# Nanobody recognition of an excisionase-family domain

The target is a DNA-binding domain protein of the excisionase family from Rhodothermus marinus.

Target sequence: MLKAEKEQRLDPLLLTPREVCALLRIGRTTLWELRRRGLLRAVYVGRSPRFRREDVEQLVERLAVKSPIE

Starting nanobody: QVQLQESGGGLVQAGGSLRLSCAASRSSSNPVLYNWYRQPPGMQRELVATIYSYGRIRYADSVKGRFTISRDRARNTVYLQMNSLKPEDTGVYYCNAKQFDPRELDLPSYWGQGTQVTVSS

Computed backbone of the complex, before any changes:
Amino acid sequence: MLKAEKEQRLDPLLLTPREVCALLRIGRTTLWELRRRGLLRAVYVGRSPRFRREDVEQLVERLAVKSPIE
Amino acid sequence: QVQLQESGGGLVQAGGSLRLSCAASRSSSNPVLYNWYRQPPGMQRELVATIYSYGRIRYADSVKGRFTISRDRARNTVYLQMNSLKPEDTGVYYCNAKQFDPRELDLPSYWGQGTQVTVSS
Repeated sequence: MLKAEKEQRLDPLLLTPREVCALLRIGRTTLWELRRRGLLRAVYVGRSPRFRREDVEQLVERLAVKSPIE
Repeated sequence: QVQLQESGGGLVQAGGSLRLSCAASRSSSNPVLYNWYRQPPGMQRELVATIYSYGRIRYADSVKGRFTISRDRARNTVYLQMNSLKPEDTGVYYCNAKQFDPRELDLPSYWGQGTQVTVSS
């Protein structure tokens, strides 16, 4: 019981589209484009798209490495 | 386009502390991450610390336990607290921000002008 309640305070493993947009500081059009190009894949809970937090964070890290100094 | 201005550099003796600030201009900027880089004399720029918009923080091994990056969202300012400074920490420290470019789907960088940190033995 007590340990399950403490785990509710961890970062969620799956994010909604709104949460992804907030986390990445992007709009819905950009999220749609990321999905269209296969850069970020949704998983579904019923008909609702969700995104693995680890996939979202890894995308940021991959993009950040491409141009470390310009 | 975000504009960044560093401050807080100076001359300090080994073992001392400094706090660098990076003020981000313009409310229209929306960086997904901020970096501190440093350029030691005669060397290439090297990454020191990163703070992501989602709260993750990373440090170069050479500064772990001595440096702390943090963010004040209300002031649009990122800090680098540098403790236990060593002569090898000497260099120009640059603030860097990355913001998503929806056209290119990449993270272009925006740089400040740099602030000098000199650690004397």

The site is largely helical. Target Leu23, Leu24, Leu34, Val60, Leu63 and Ala64 offer a nonpolar surface, accompanied by acidic Glu57 and Glu61, a loop bearing Arg25 and Ile26, and the C-terminal tail. Both chains are numbered sequentially, without an antibody numbering scheme.

Every structure and outcome here is a computed prediction, not a laboratory measurement. Each step makes replacements in the parent sequence, the best nanobody so far, and is compared with it.

## Step 1: Phe for Arg56, Gly for Arg58, Glu for Asp106

CDR2 receives phenylalanine in place of Arg56 and glycine in place of Arg58, and CDR3 glutamate in place of Asp106. Both arginines form salt bridges with target Glu61, Arg56 also reaches Glu57, and Asp106 grazes target Leu63.

Given these replacements, the binder is predicted to bind much worse. No reliable pose emerges, plausibly because CDR2 loses the positive charge that complements the glutamates.

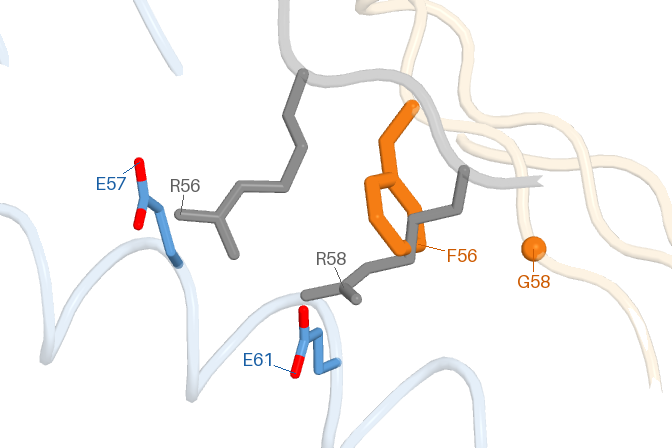
Phenylalanine in place of Arg56 and glycine in place of Arg58 near target Glu57 and Glu61, with old side chains gray, new ones orange and target residues blue. Only one of the repeated predictions is pictured each time, with dashes for its possible hydrogen bonds; the description keeps to bonds found in a majority of the models.

## Step 2: Trp for Leu33, Lys for Tyr54, Met for Leu107

This step puts tryptophan in place of Leu33, lysine in place of Tyr54 and methionine in place of Leu107. CDR1's Leu33 skims target Val60 and Ala64, CDR2's Tyr54 lies against target Leu23 and Glu57, and CDR3's Leu107 rests on target Val60, Leu63 and Ala64.

Predicted binding worsens sharply, and the placement becomes uncertain. Lost aromatic packing or crowding by tryptophan could be responsible.

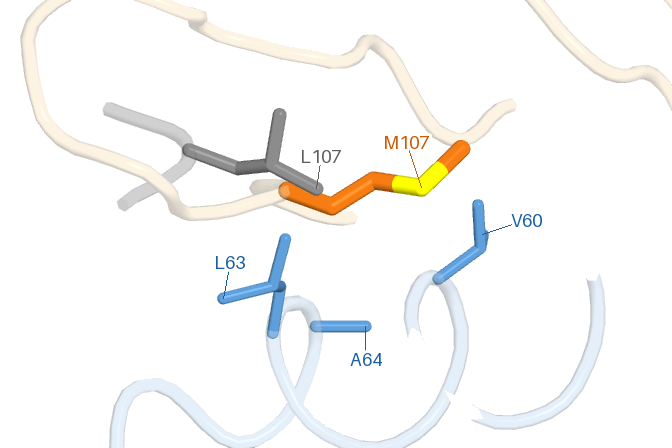
Methionine in place of Leu107, with target Val60, Leu63 and Ala64.

## Step 3: Arg for Asn30, Lys for Arg56, Asn for Arg58

The binder takes arginine in place of Asn30, lysine in place of Arg56 and asparagine in place of Arg58. CDR1's Asn30 hydrogen-bonds to target Arg25, while the arginines pair with the target glutamates.

According to the model, binding is essentially unaffected. Arg30 packs against target Arg25 despite their like charges, Lys56 bridges to target Glu61, and Asn58 has no lasting contact. One positive side chain may suffice at the acidic patch. The parent sequence stands.

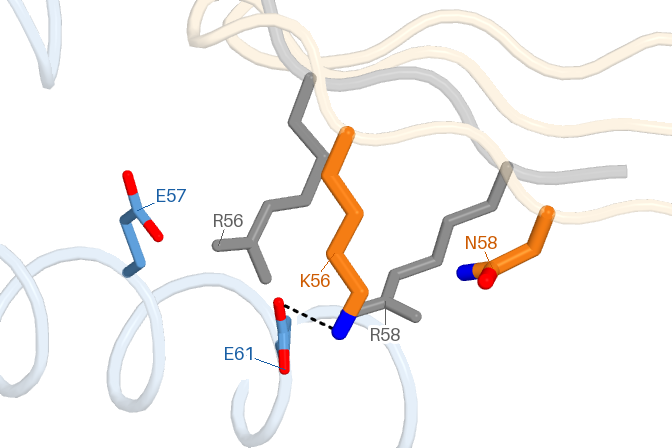
Lysine in place of Arg56 and asparagine in place of Arg58, with target Glu57 and Glu61.

## Step 4: His for Pro31, Trp for Tyr52

Here histidine goes in place of Pro31, which brushes target Arg25 from CDR1, and tryptophan in place of Tyr52, which covers target Val60 and Glu61 from CDR2.

The pair is predicted to be very harmful and yields no dependable complex. The larger ring may fit poorly against the helix, or CDR1 may need proline's rigidity.

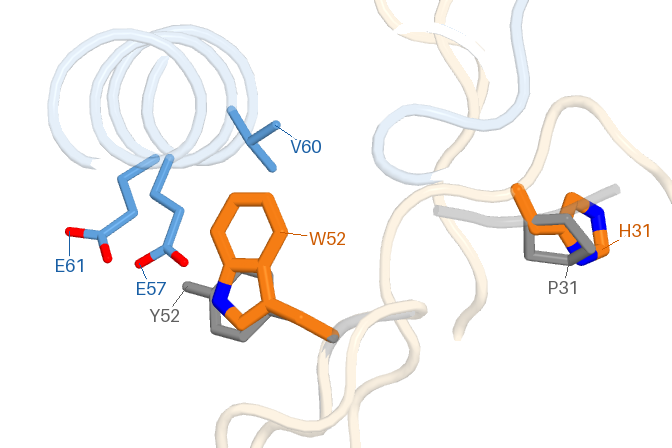
Tryptophan in place of Tyr52 and histidine in place of Pro31, overlaid on the parent's pose with target Glu57, Val60 and Glu61.

## Step 5: Tyr for Pro31, Ile for Leu107

The replacements are tyrosine in place of Pro31, beside target Arg25, and isoleucine in place of Leu107, on target Val60, Leu63 and Ala64.

With both, the binder is expected to bind far less well, and its pose is unresolved. Isoleucine branches nearer the backbone than leucine and may pack differently, although losing proline could matter as much.

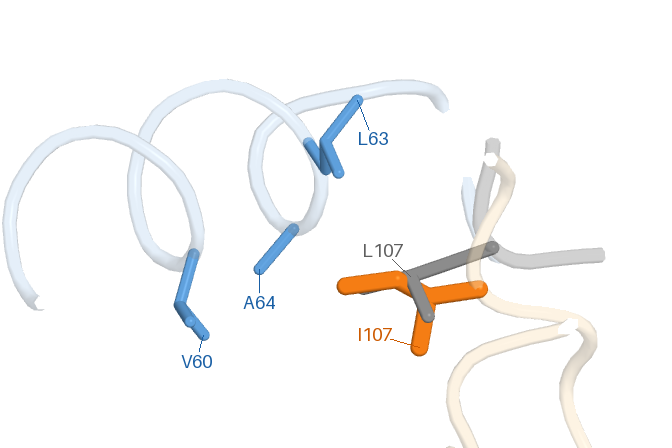
Isoleucine in place of Leu107, with target Val60, Leu63 and Ala64.

## Step 6: Asp for Asn30, Asn for Tyr52, Trp for Tyr54

This variant has aspartate in place of Asn30, asparagine in place of Tyr52 and tryptophan in place of Tyr54. The old residues meet target Arg25, Val60 and Glu61, and Leu23 and Glu57, respectively.

Computed binding falls steeply, with no trustworthy pose. Small, polar asparagine may leave target Val60 uncovered, but the effects cannot be separated.

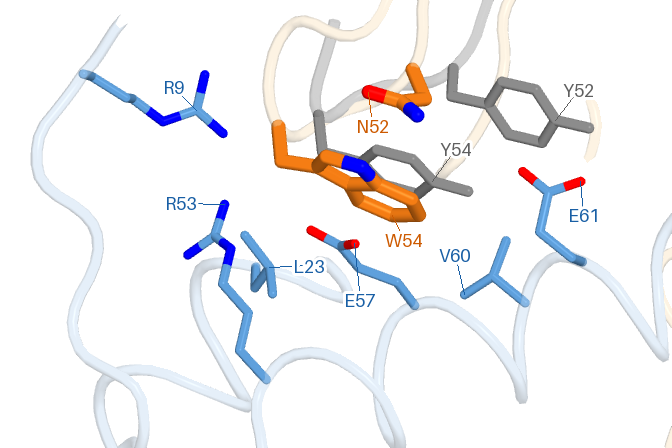
Tryptophan in place of Tyr54 and asparagine in place of Tyr52, with target Leu23, Glu57, Val60 and Glu61.

## Step 7: Gln for Leu105, Pro for Leu107

CDR3 receives glutamine in place of Leu105, which nestles against target Glu33, Leu34 and Arg37, and proline in place of Leu107, which covers target Val60, Leu63 and Ala64.

According to the model, binding decreases, and no firm pose is found. Both replacements probably reduce nonpolar packing, and proline also constrains the backbone.

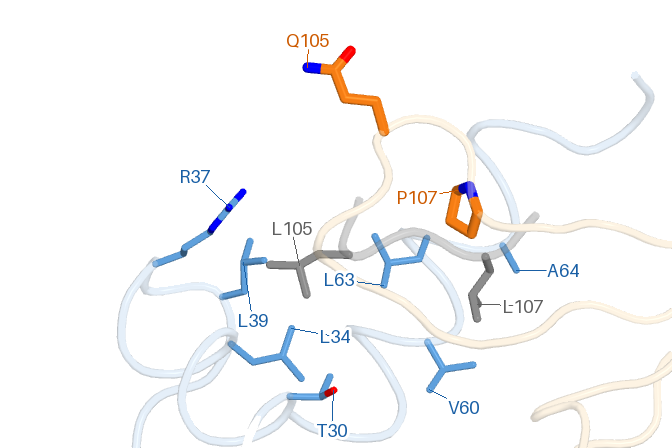
Glutamine in place of Leu105 and proline in place of Leu107, overlaid on the parent's pose with target Leu34, Arg37, Val60 and Leu63.

## Step 8: Lys for Arg56, Leu for Arg58, Leu for Lys98

This step puts lysine in place of Arg56, leucine in place of Arg58 and leucine in place of Lys98. The arginines share target Glu61, while CDR3's Lys98 touches target Ala64 and hydrogen-bonds to the Ser67 backbone.

The combination is harmful to predicted binding and leaves the pose in doubt. Because step 3 tolerates Lys56, suspicion falls on the leucines, which can form neither salt bridges nor side-chain hydrogen bonds.

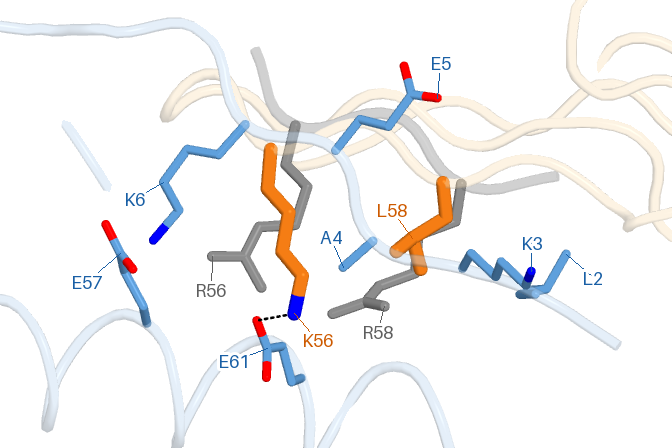
Lysine in place of Arg56 and leucine in place of Arg58, with target Glu57, Glu61 and N-terminal residues.

## Step 9: Trp for Tyr54, Thr for Glu104

The binder takes tryptophan in place of Tyr54, which lies on target Leu23 and Glu57, and threonine in place of Glu104, a CDR3 residue without a steady partner.

So changed, it is predicted to bind better, and it becomes the parent sequence. Trp54 keeps the old contacts, extends to target Val60 and hydrogen-bonds to Glu57, while Thr104 grazes target Arg37. Binder Phe100 gains target Leu24 and leaves Thr30 and Leu34. The broader ring plausibly contributes, which suggests that its companions cause the decline in step 6.

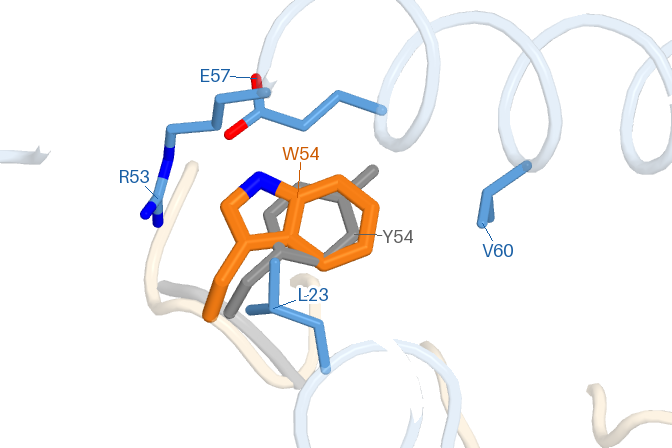
Tryptophan in place of Tyr54, with target Leu23, Arg53, Glu57 and Val60.

## Step 10: Lys for Arg58, Thr for Leu107

Next come lysine in place of Arg58, a partner of target Glu61, and threonine in place of Leu107, on the nonpolar patch around target Leu63.

Modelled binding worsens greatly, without a settled pose. Lysine conserves the charge, and step 3 manages without Arg58, so the shorter, more polar threonine is the likelier cause.

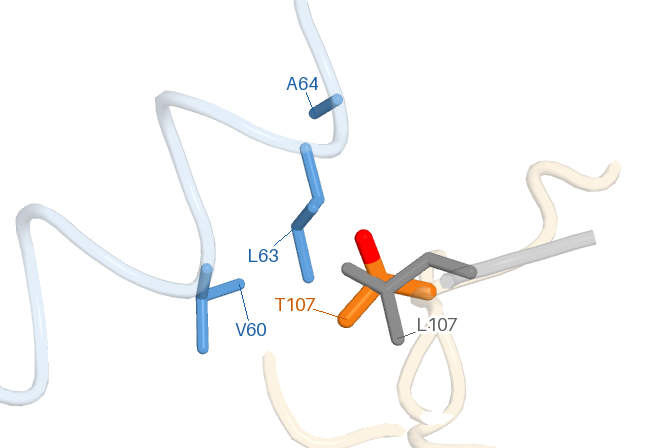
Threonine in place of Leu107, with target Val60, Leu63 and Ala64.

## Step 11: Glu for Ser29, Gly for Asn30, Ile for Phe100

CDR1 receives glutamate in place of Ser29 and glycine in place of Asn30, and CDR3 isoleucine in place of Phe100. Ser29 has no regular contact, Asn30 hydrogen-bonds to target Arg25, and Phe100 sits against target Leu24, Ile26 and Leu63.

According to the model, binding increases, and all three replacements are carried forward. Glu29 packs along target Arg25 and Ile26 and hydrogen-bonds to the Gly27 backbone, while Gly30 only skims Arg25. Ile100 retains target Leu24 and Ile26. Binder Lys98 loses target Ala64, and binder Leu107 loses target Val60. An acidic residue beside the basic target loop may outweigh these losses.

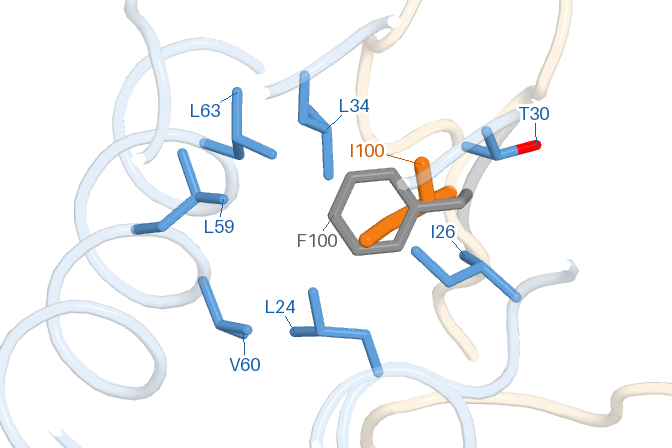
Isoleucine in place of Phe100, with target Leu24, Ile26 and Leu63.

## Step 12: Thr for Val32, Phe for Leu33

CDR1 now takes threonine in place of Val32, which contacts target Leu24 and Val60, and phenylalanine in place of Leu33, which lightly touches target Val60 and Ala64.

The pair is predicted to be harmful. Thr32 keeps valine's contacts and hydrogen-bonds to the target Leu24 backbone, and Phe33 meets target Val60, but binder Tyr52 loses target Glu61. Burying a hydroxyl or accommodating the ring may cost more than the new contacts return.

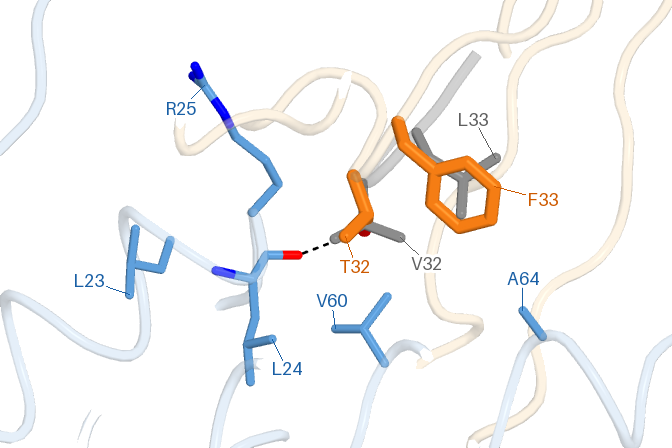
Threonine in place of Val32 and phenylalanine in place of Leu33, with target Leu24, Val60 and Ala64.

## Step 13: Thr for Arg56, Ile for Leu105, Ile for Leu107

This variant has threonine in place of Arg56, isoleucine in place of Leu105 and isoleucine in place of Leu107. Arg56 bridges to target Glu57 and Glu61, Leu105 meets target Glu33, Leu34 and Arg37, and Leu107 covers target Leu63 and Ala64.

With these replacements, the binder is predicted to bind worse. Thr56 merely grazes target Lys6, Ile105 adds target Leu39, and Ile107 gives up target Ala64. The lost salt bridges and altered packing at 107 are plausible causes.

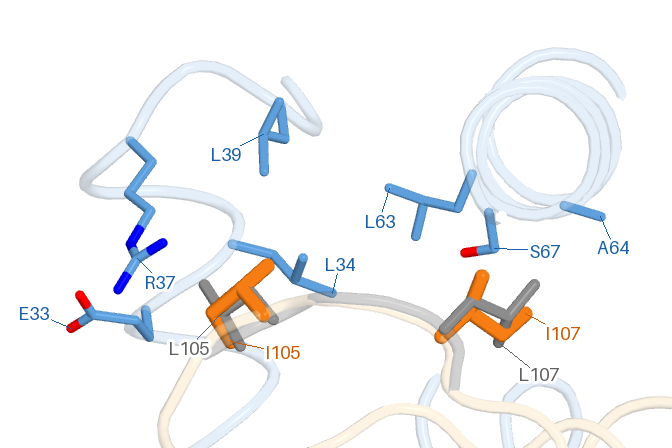
Isoleucine in place of Leu105 and of Leu107, with target Leu34, Arg37, Leu39, Leu63 and Ala64.

## Step 14: Ile for Pro31, Trp for Tyr34, Gly for Lys98

The replacements are isoleucine in place of Pro31, tryptophan in place of Tyr34 and glycine in place of Lys98. Pro31 brushes target Arg25, CDR1's Tyr34 has no stable contact, and Lys98 hydrogen-bonds to the target Ser67 backbone.

Predicted binding weakens. Positions 31 and 34 engage the target no more than before, Gly98 loses the hydrogen bond, and binder Leu107 slips off target Ala64. Glycine may loosen the base of CDR3.

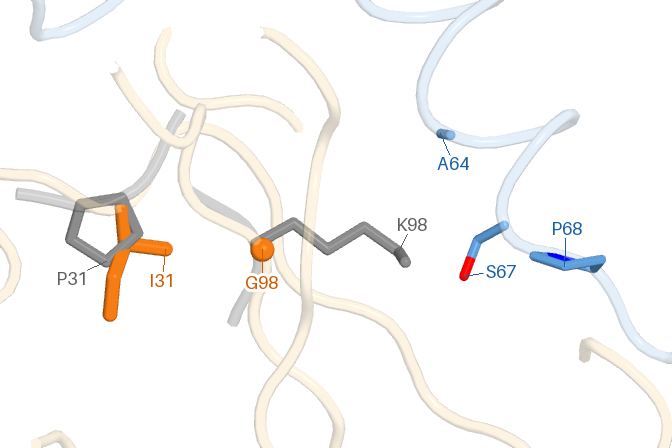
Glycine in place of Lys98 and isoleucine in place of Pro31, with target Ala64, Ser67 and Pro68.

## Step 15: Ile for Arg103, Ile for Pro108

CDR3 receives isoleucine in place of Arg103, which just reaches target Arg37, and isoleucine in place of Pro108, which has no steady partner.

According to the model, binding increases, making this the parent sequence. The contacts are essentially unchanged and do not explain the gain. Removing a positive charge near target Arg37 is one possibility.

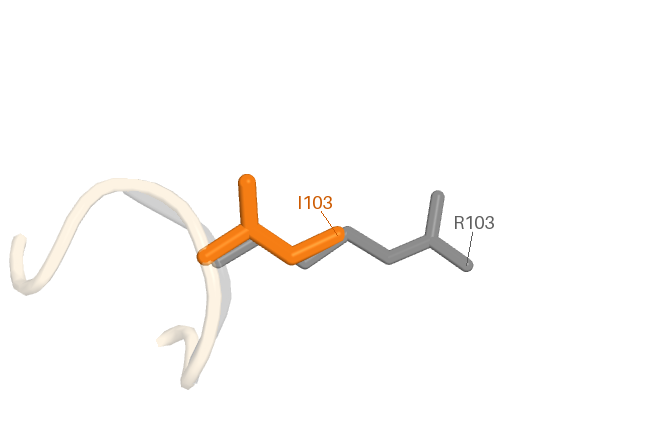
Isoleucine in place of Arg103, with no target residue close enough to be drawn.

## Step 16: Thr for Tyr59, Ser for Ile100

Here threonine goes in place of Tyr59, a CDR2 residue clear of the target, and serine in place of Ile100, which rests on target Leu24 and Ile26.

The pair is very harmful to computed binding. Thr59 stays unengaged, Ser100 trades packing for a hydrogen bond to the target Leu24 backbone, and binder Val32 loses target Val60. A small polar group seems a poor substitute for nonpolar bulk here.

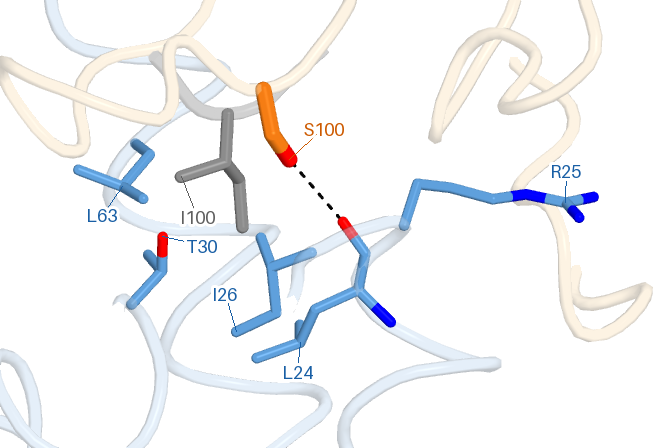
Serine in place of Ile100, with target Leu24, Arg25 and Ile26.

## Step 17: Glu for Gly55, Val for Ile57, Glu for Tyr59

CDR2 takes glutamate in place of Gly55, valine in place of Ile57 and glutamate in place of Tyr59. None of the old residues touches the target consistently.

The binder is expected to bind about as before, and the parent sequence stands. The new side chains also make no lasting contact, which probably explains the tolerance.

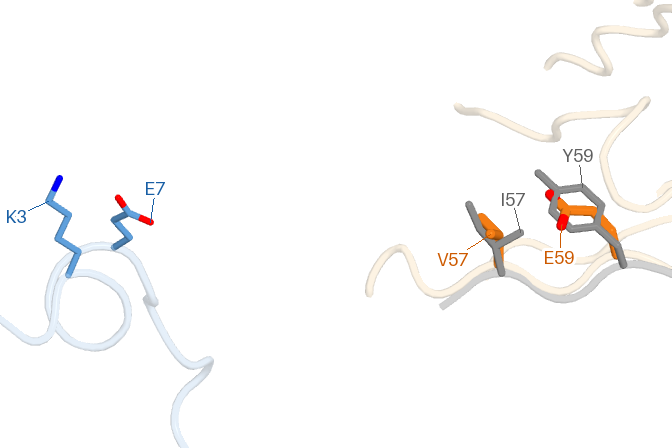
Valine in place of Ile57 and glutamate in place of Tyr59, with target Lys3 and Glu7.

## Step 18: Phe for Tyr59, Lys for Ile100, Asn for Leu107

This step puts phenylalanine in place of Tyr59, lysine in place of Ile100 and asparagine in place of Leu107. Tyr59 is unengaged, Ile100 meets target Leu24 and Ile26, and Leu107 meets target Leu63 and Ala64.

Predicted binding drops sharply, and no credible pose remains. Charged and polar groups presumably suit these nonpolar surfaces poorly.

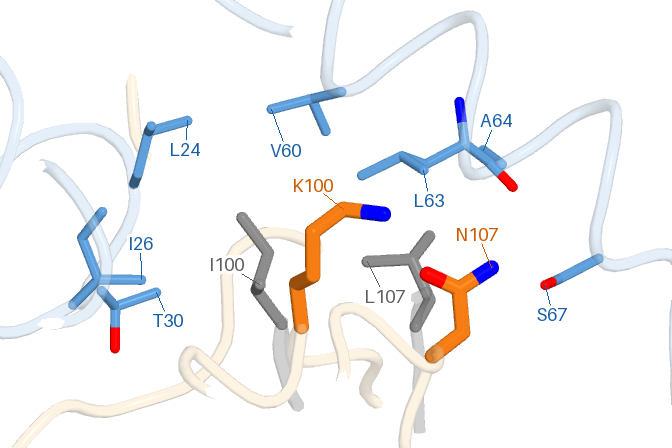
Asparagine in place of Leu107 and lysine in place of Ile100, overlaid on the parent's pose with target Leu24, Ile26, Leu63 and Ala64.

## Step 19: Pro for Arg58, Ala for Ile100

The binder takes proline in place of Arg58, which pairs with target Glu61, and alanine in place of Ile100, which packs against target Leu24 and Ile26.

According to the model, binding decreases greatly, and the pose is indeterminate. Alanine is probably too short to fill the site, and proline may distort CDR2.

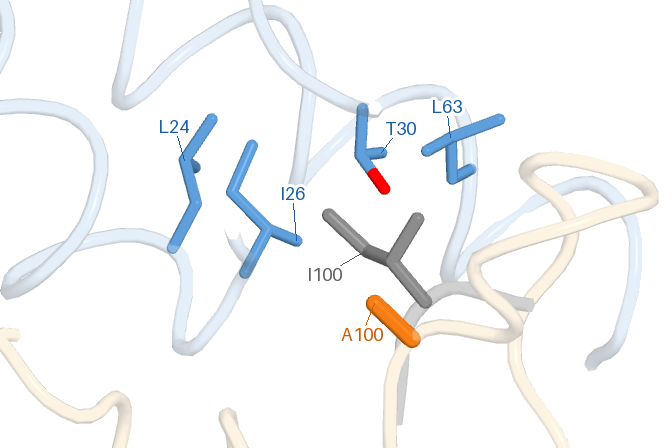
Alanine in place of Ile100, with target Leu24, Ile26, Thr30 and Leu63.

## The resulting design

The best design comes from step 15 and carries Trp54 and Thr104 (step 9), Glu29, Gly30 and Ile100 (step 11), and Ile103 and Ile108. It is predicted to bind far better than the starting nanobody, with a confidently modelled interface.

Final sequence: QVQLQESGGGLVQAGGSLRLSCAASRSSEGPVLYNWYRQPPGMQRELVATIYSWGRIRYADSVKGRFTISRDRARNTVYLQMNSLKPEDTGVYYCNAKQIDPITLDLISYWGQGTQVTVSS

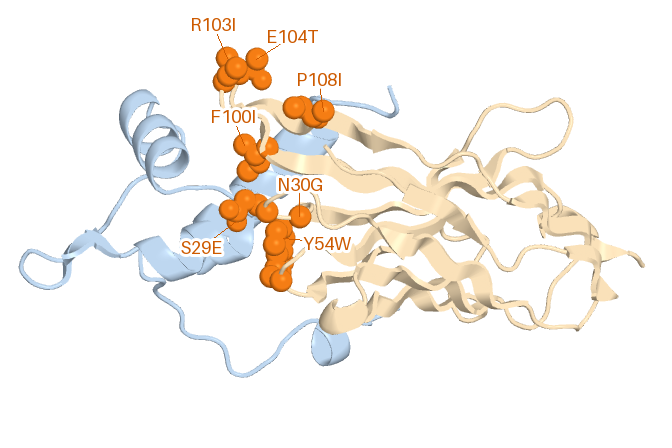
The final complex, with the target pale blue, the binder pale orange and side chains that differ from the start as orange spheres.

## What the target wants from a binder

Since no replacement is tested alone, these preferences are inferences. The predictions favor substantial nonpolar side chains in CDR3: Ile100 against target Leu24 and Ile26, Leu105 against target Leu34 and Leu39, and Leu107 against target Leu63 and Ala64. Binder Val32, Tyr52 and Trp54 complete the cover around target Val60.

At the edges, they favor a positive residue at binder position 56 facing target Glu61, and Glu29 with Gly30 beside target Arg25. Binder Ser53 hydrogen-bonds to the target Leu23 backbone, while framework Tyr37 and Trp111 pack against target Ile69. Binder positions 55, 57 and 59 appear permissive.

The predictions disfavor small or polar residues at binder position 100 and an uncharged residue at 56. Every variant that replaces binder Pro31, Tyr52, Lys98 or Leu107 is also predicted to bind worse, so these are best retained. An added hydrogen bond does not appear to compensate for lost nonpolar packing.